Target, the hydrogenase maturation factor HypA from unclassified Nitrospinota: MHELSIVQNILEIAESEARKNNAAKIIKVWLKIGEMSGVVADSITFCFEALKSNTIARDAELLIDHVPLTGRCKNCGNNFQISNYIFKCNTCNNTDIEIISGRELFVDELEVE

Starting design, a 75-residue minibinder: QNPKKKAQSASLMENVAELLLDLGEKLGVPKSIVKKYIKEDKKKVKKLKGLSKGQKGQELHDRVLQRMVDYHNAQ

Here is the predicted structure of the unmutated complex.
């Protein structure tokens, strides 16, 4: 399951960044997860809670900012939120749509002490 | 209590093939087509200079997802 591997990676990043900052403990982990990143946010949360116990993040709160899927019409330039996987401009009905958000998957910030 | 330092943003997009296969299924793109897109675009992304492993993963994800969307819209 790729969410388990992703959480292991989150914990490795957290430990590496804590060392760079001479921190002893992680308090908060801030994630950005896009609607079309390919991961399920609830699965990430579940895996994080399961894996954090014997790490520098054992007392950390995981905070997820869900990024909606948005696109830009290449025909008319309109920006809009894409729902139900309908990749069609809501202004001109053209289907030449560039995804501009919703692909995100990254550790945004860490709060350390 | 008082946070001493905040970490720089870090991408989790290092091994994206499974993510892209899952997205292809959601979009109705056959696995063989998704694998073809991954193979082709991975070659192009490997040639890019000055990118971290995570940045290359994000670039691969961006390219293949857009191609899967185009496939989806052509159905």
């Amino acid at each position: 399951m790729h969410e388990l591997s992703i959480v292991q990676n989150i914990l490795e990043i957290a430990e590496s960044e804590a060392r760079k900052n001479n921190a002893a403990k992680i308090i908060k982990v801030w994630l950005k997860i896009g609607e079309m990143s390919g991961v399920v946010a609830d699965s990430i949360t579940f895996c994080f809670e399961a894996l954090k116990s014997n790490t520098i993040a054992r007392d950390a709160e995981l905070l997820i900012d869900h990024v909606p899927l948005t696109g830009r019409c290449k025909n008319c330039g309109n920006n809009f939120q894409i729902s139900n996987y309908i990749f069609k401009c809501n202004t001109c009905n053209n289907t030449d749509i560039e995804i501009i958000s919703g692909r995100e998957l990254f550790v945004d910030e860490l709060e350390v002490e | 209590q008082n946070p001493k330092k905040k970490a720089q943003s870090a991408s989790l997009m290092e091994n994206v093939a499974e993510l892209l296969l899952d997205l292809g299924e959601k979009l109705g793109v056959p696995k063989s087509i998704v694998k073809k897109y991954i193979k082709e675009d991975k070659k192009k992304v490997k040639k890019l200079k000055g990118l971290s492993k995570g940045q290359k993963g994000q670039e691969l994800h961006d390219r293949v997802l857009q191609r899967m969307v185009d496939y989806h819209n052509a159905q």

The site had two parts. The binder's N-terminal strands and the following loop ran along target strand residues L105 to V112, beside the helix carrying I6, I10 and I13. Binder helices 1 and 3 covered the target loops around M36 to V39, Y85, F87 and R103. All structures and effects on binding here were computed, and none was measured. The baseline in each trial was the best design up to that point.

Trial 1 was M13D+E18D, predicted to leave a poorer binder than the baseline. In the binder's loop, M13 had rested against target S37 and L105, whereas D13 hydrogen-bonded to target N9. In helix 1, D18 made fuller contact with target H2. Binder L19 gained target I6 while binder L12 lost it. Giving up nonpolar cover on the target's L105 may have been the cost, though neither mutation was tested alone.

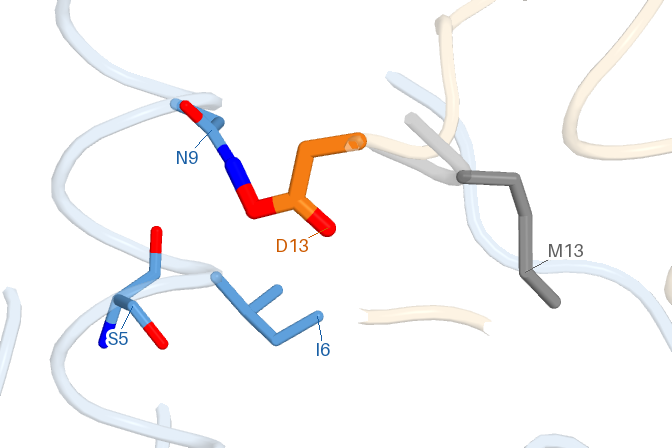
M13D near target S5, I6 and N9, with the old binder laid onto the new pose, the old side chain gray, the new one orange and target residues blue. Only one of the repeated predictions is pictured each time, with dashes for its possible hydrogen bonds; only those that persist from model to model count as bonds in the text.

In trial 2, following A10V+M13L, predicted binding was reduced. V10, in strand 2, kept alanine's contact with target I13 and its backbone hydrogen bond to target V107. L13 held on to target L105 but no longer reached S37. Extra bulk at 10 or shorter reach at 13 could have been responsible.

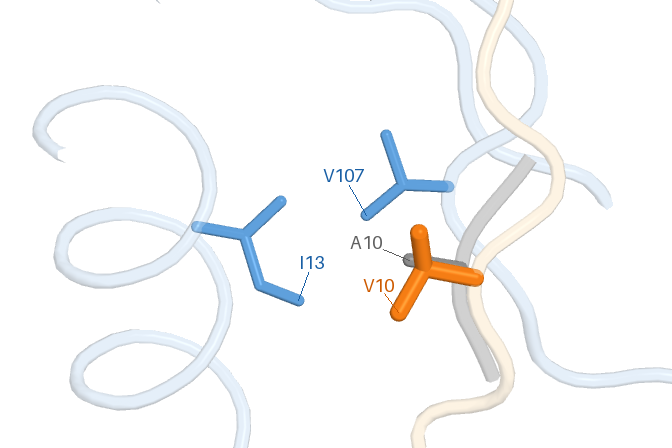
A10V with target I13 and V107.

Trial 3 tried H61Q+L65M, and the computed verdict was a severely impaired binder. In helix 3, H61 had hydrogen-bonded to the backbone of target S37 and leaned on R103, while L65 lay against target M36, I99 and R103. The variant could not be placed reliably, so there were no new contacts to interpret.

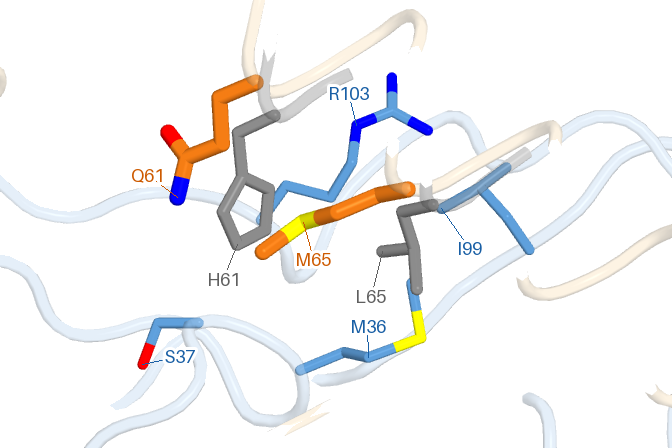
H61Q+L65M with target M36, S37, I99 and R103.

Bearing K5N+A7L, the trial 4 binder was expected to bind with about unchanged strength. In strand 1, N5 traded lysine's packing against target N21 and V112 for hydrogen bonds to N21 and the L110 backbone. L7 kept alanine's contact with target L110, added E17 and V107, and paired with the D108 backbone. Binder K6 also formed a salt bridge to target D108. The extra contacts brought no clear gain, and the baseline stayed.

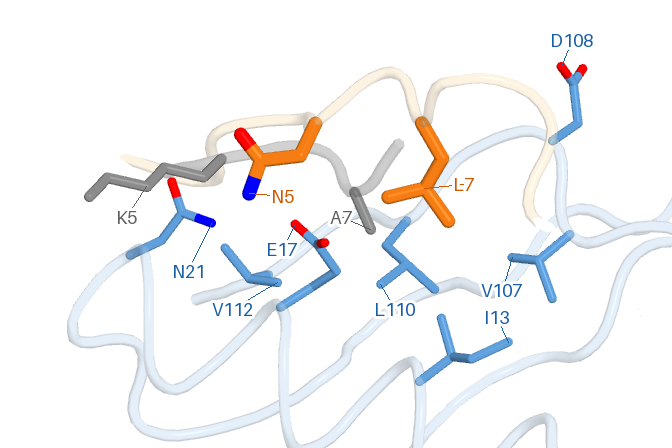
K5N+A7L with target E17, N21, V107, D108, L110 and V112.

Trial 5, N15K+L65F, gave a much weaker predicted hit than the baseline. Binder loop residue N15 had no consistent partner on the target, and the variant had no trustworthy pose. I suspected that the ring was too bulky for leucine's place among target M36, I99 and R103, but the lysine could not be ruled out.

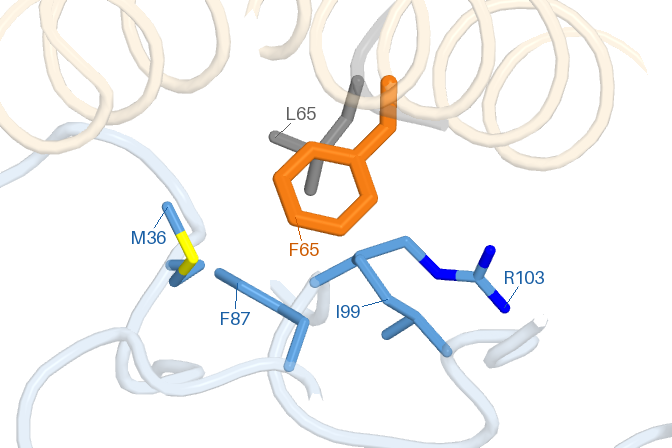
L65F with target M36, F87, I99 and R103, the variant laid onto the earlier design's pose.

For trial 6, K5Y came out roughly equivalent in the prediction. Tyrosine met target N21 and V112 just as lysine had and added a backbone hydrogen bond to L110, while binder N2 and P3 picked up nearby contacts. Position 5 looked tolerant, and the lysine was retained.

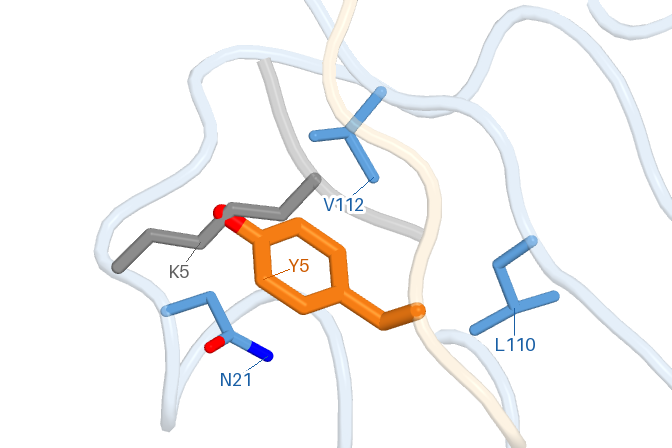
K5Y with target N21, L110 and V112.

Trial 7, L65E, was predicted to leave a far poorer binder. The model found no dependable pose. Although target R103 offered a possible charge partner, leucine's other neighbors were the nonpolar M36 and I99, and burying a carboxylate beside them was probably costly.

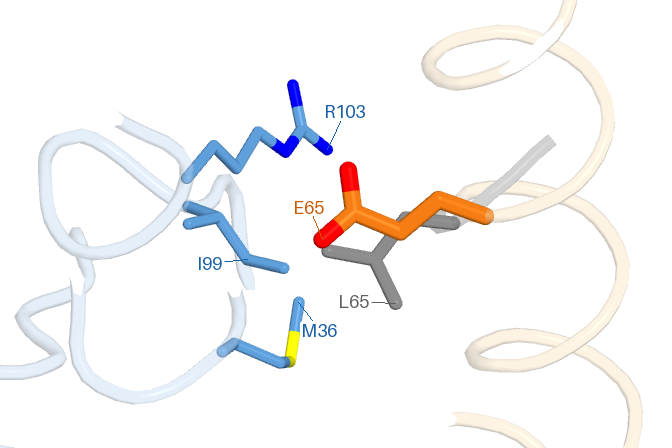
L65E with target M36, I99 and R103.

Following D22S+D62N in trial 8, predicted binding was enhanced, and this became the baseline. In helix 1, D22 had only grazed target H2 and G38, and S22 just brushed G38. In helix 3, N62 still lay against target R103 but gave up aspartate's salt bridge. Binder M13 also lost target S37. The contacts did not explain the gain, though shedding two negative charges might have suited a target rich in acidic residues.

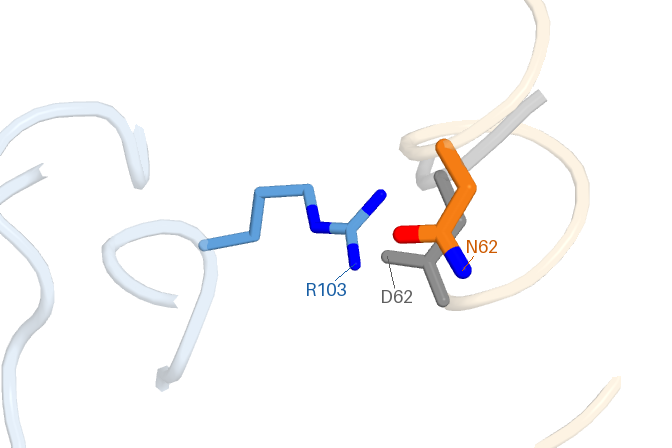
D62N with target R103.

Trial 9 added K6L+L19M, and the computed verdict was an improved binder, so both were kept. L6 preserved the backbone hydrogen bond to target L110 and added side-chain packing against N21 and V112. In helix 1, L19 had touched target H2 and G38 in the baseline, and the longer, more flexible M19 also reached I6, V39 and L105. Binder Q8 gained target E17 and V107, while binder S9 lost F106. Either mutation could have helped by covering more nonpolar surface.

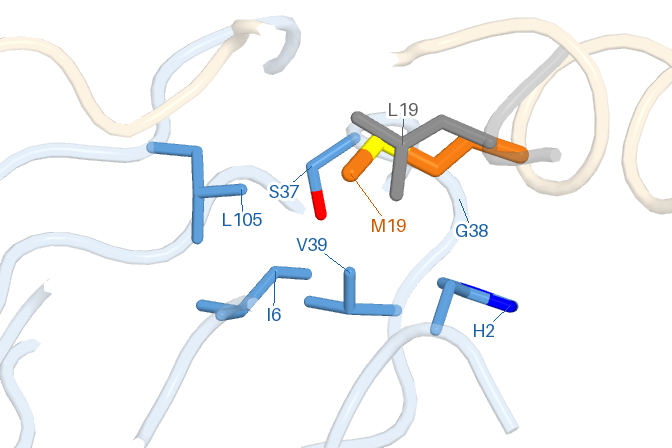
L19M with target H2, I6, G38, V39 and L105.

Bearing H61G, the trial 10 binder was expected to bind far less strongly. No reliable pose emerged. Glycine removed the ring that had hydrogen-bonded to the target's S37 backbone and packed against R103, and it may also have loosened helix 3.

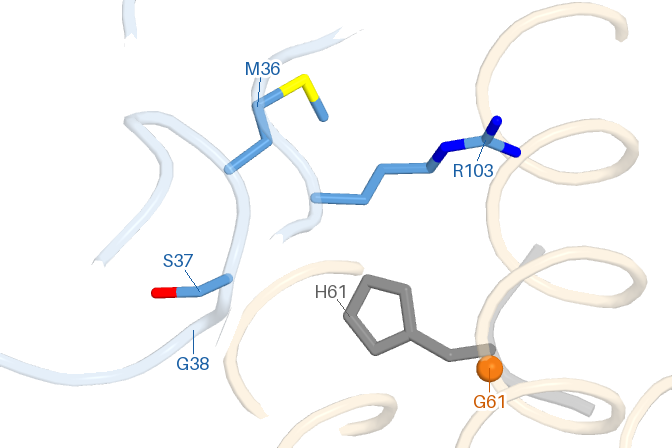
H61G with target M36, S37, G38 and R103.

Trial 11, Q8V, was a stronger predicted hit and became the baseline. Sitting between the binder's strands, valine kept glutamine's contacts with target E17, V107, E109 and L110, plus the backbone hydrogen bond to D108. Binder S9 gained a backbone bond to target D108 and binder L6 gained packing against target L110, although binder H72 lost its bond to target Y85. Beta-branched valine favors an extended backbone, which plausibly steadied the strand pairing.

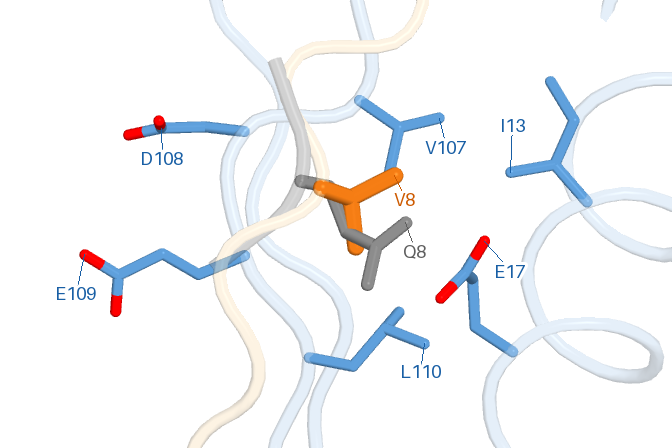
Q8V with target E17, V107, D108, E109 and L110.

In trial 12, Q1N was modelled as about equivalent to the baseline. Both amides, at the very tip of the binder, made only glancing contact with target E113, so little was at stake. It was not carried forward.

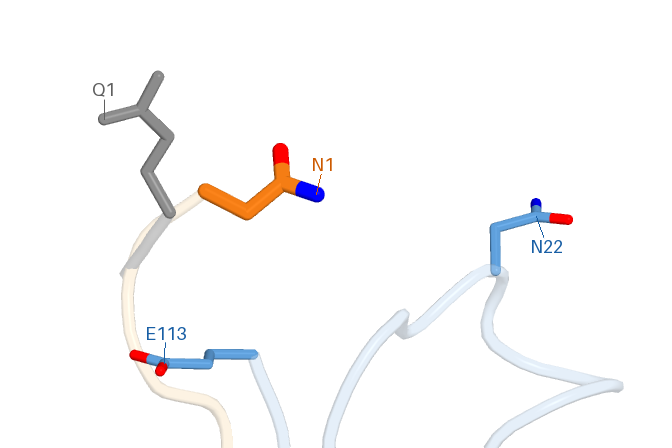
Q1N with target N22 and E113.

Trial 13, A10D, was predicted to leave a poorer binder. Aspartate kept the same contact with target I13 and backbone bond to V107, so the contacts alone gave no explanation. Charge next to isoleucine is generally unfavorable, and together with the earlier valine variant this suggested a preference for something small and nonpolar.

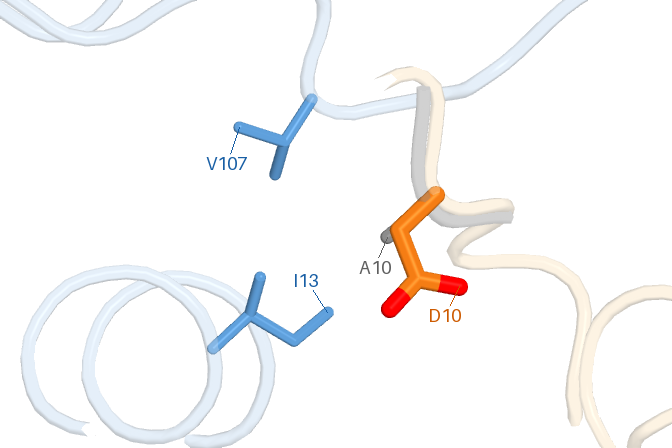
A10D with target I13 and V107.

Following H61D+L65N in trial 14, predicted binding was sharply reduced. D61 formed a salt bridge with target R103 but lost histidine's hydrogen bond and packing at S37. N65 touched R103 but no longer target M36. Binder M13, L23 and L27 also lost target S37, G38 and M36, respectively. The new charge pair apparently could not make up for the looser hold on that loop.

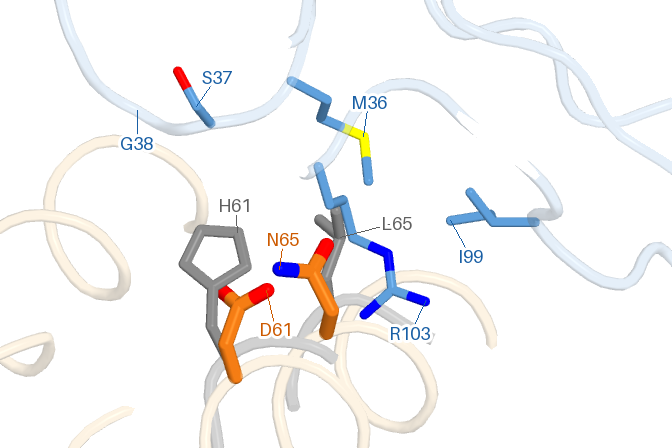
H61D+L65N with target M36, S37, G38, I99 and R103.

Trial 15 was K4L+E18T, and the computed verdict was a roughly equivalent binder. L4 kept strand 1's backbone bond to target V112 and added contact with N21. T18 stayed against target H2 but lost glutamate's hydrogen bond to it. A small gain and loss may have cancelled, and neither mutation was kept.

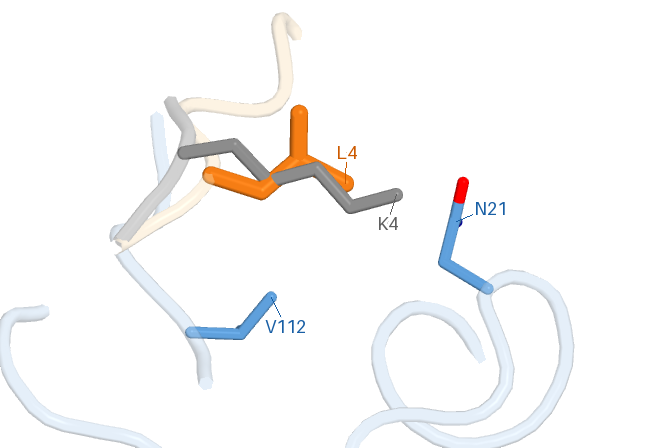
K4L with target N21 and V112.

Bearing L12K, the trial 16 binder was expected to bind much less strongly. From the binder's loop, leucine had nestled among target I6, N9, I10, L105, F106 and V107, with a backbone bond to L105. Lysine kept only the N9 contact and formed a salt bridge with target E12, while binder A10 lost target I13. Vacating that hydrophobic pocket probably cost far more than the salt bridge returned.

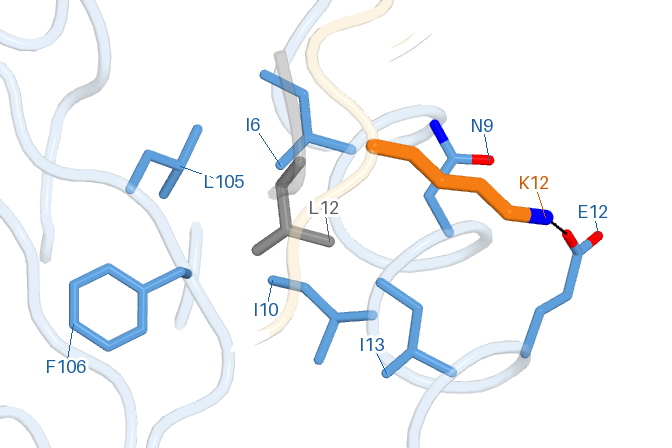
L12K with target I6, N9, I10, E12, I13, L105 and F106.

The best design overall was the trial 11 baseline, carrying K6L+Q8V+L19M+D22S+D62N. It had a confidently modelled interface and was predicted to bind far better than the start.

Final design: QNPKKLAVSASLMENVAEMLLSLGEKLGVPKSIVKKYIKEDKKKVKKLKGLSKGQKGQELHNRVLQRMVDYHNAQ

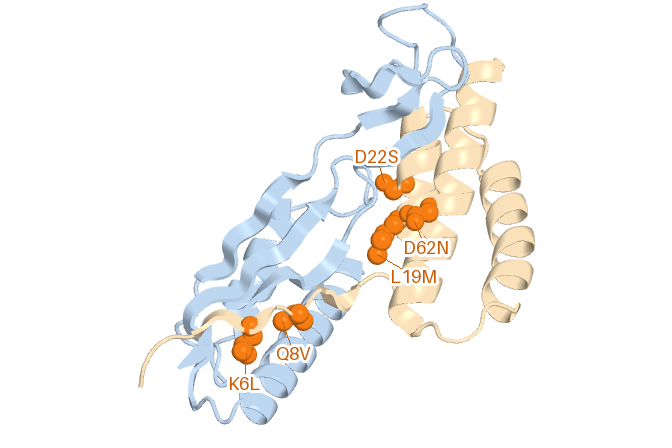
The final complex, with the target pale blue, the binder pale orange and side chains that differ from the start as orange spheres.

For this target, the predictions favored backbone pairing along target L105 to V112, supported by nonpolar binder side chains: valine at 8, a small alanine at 10 against target I13, and especially leucine at 12 in the pocket between the target's helix and strand. Leucine at 6 and methionine at 19 were favored as a pair, and methionine at 13 was worth retaining. On helix 3, the models wanted histidine at 61 for the target's S37 backbone and leucine at 65 against target M36 and R103. Neutral residues at binder 22 and 62 were preferred together, while positions 1 and 5 looked forgiving.

The predictions argued against charge at binder 10, 12 or 65, against stripping the side chain from 61, and against trading hydrophobic packing for a salt bridge.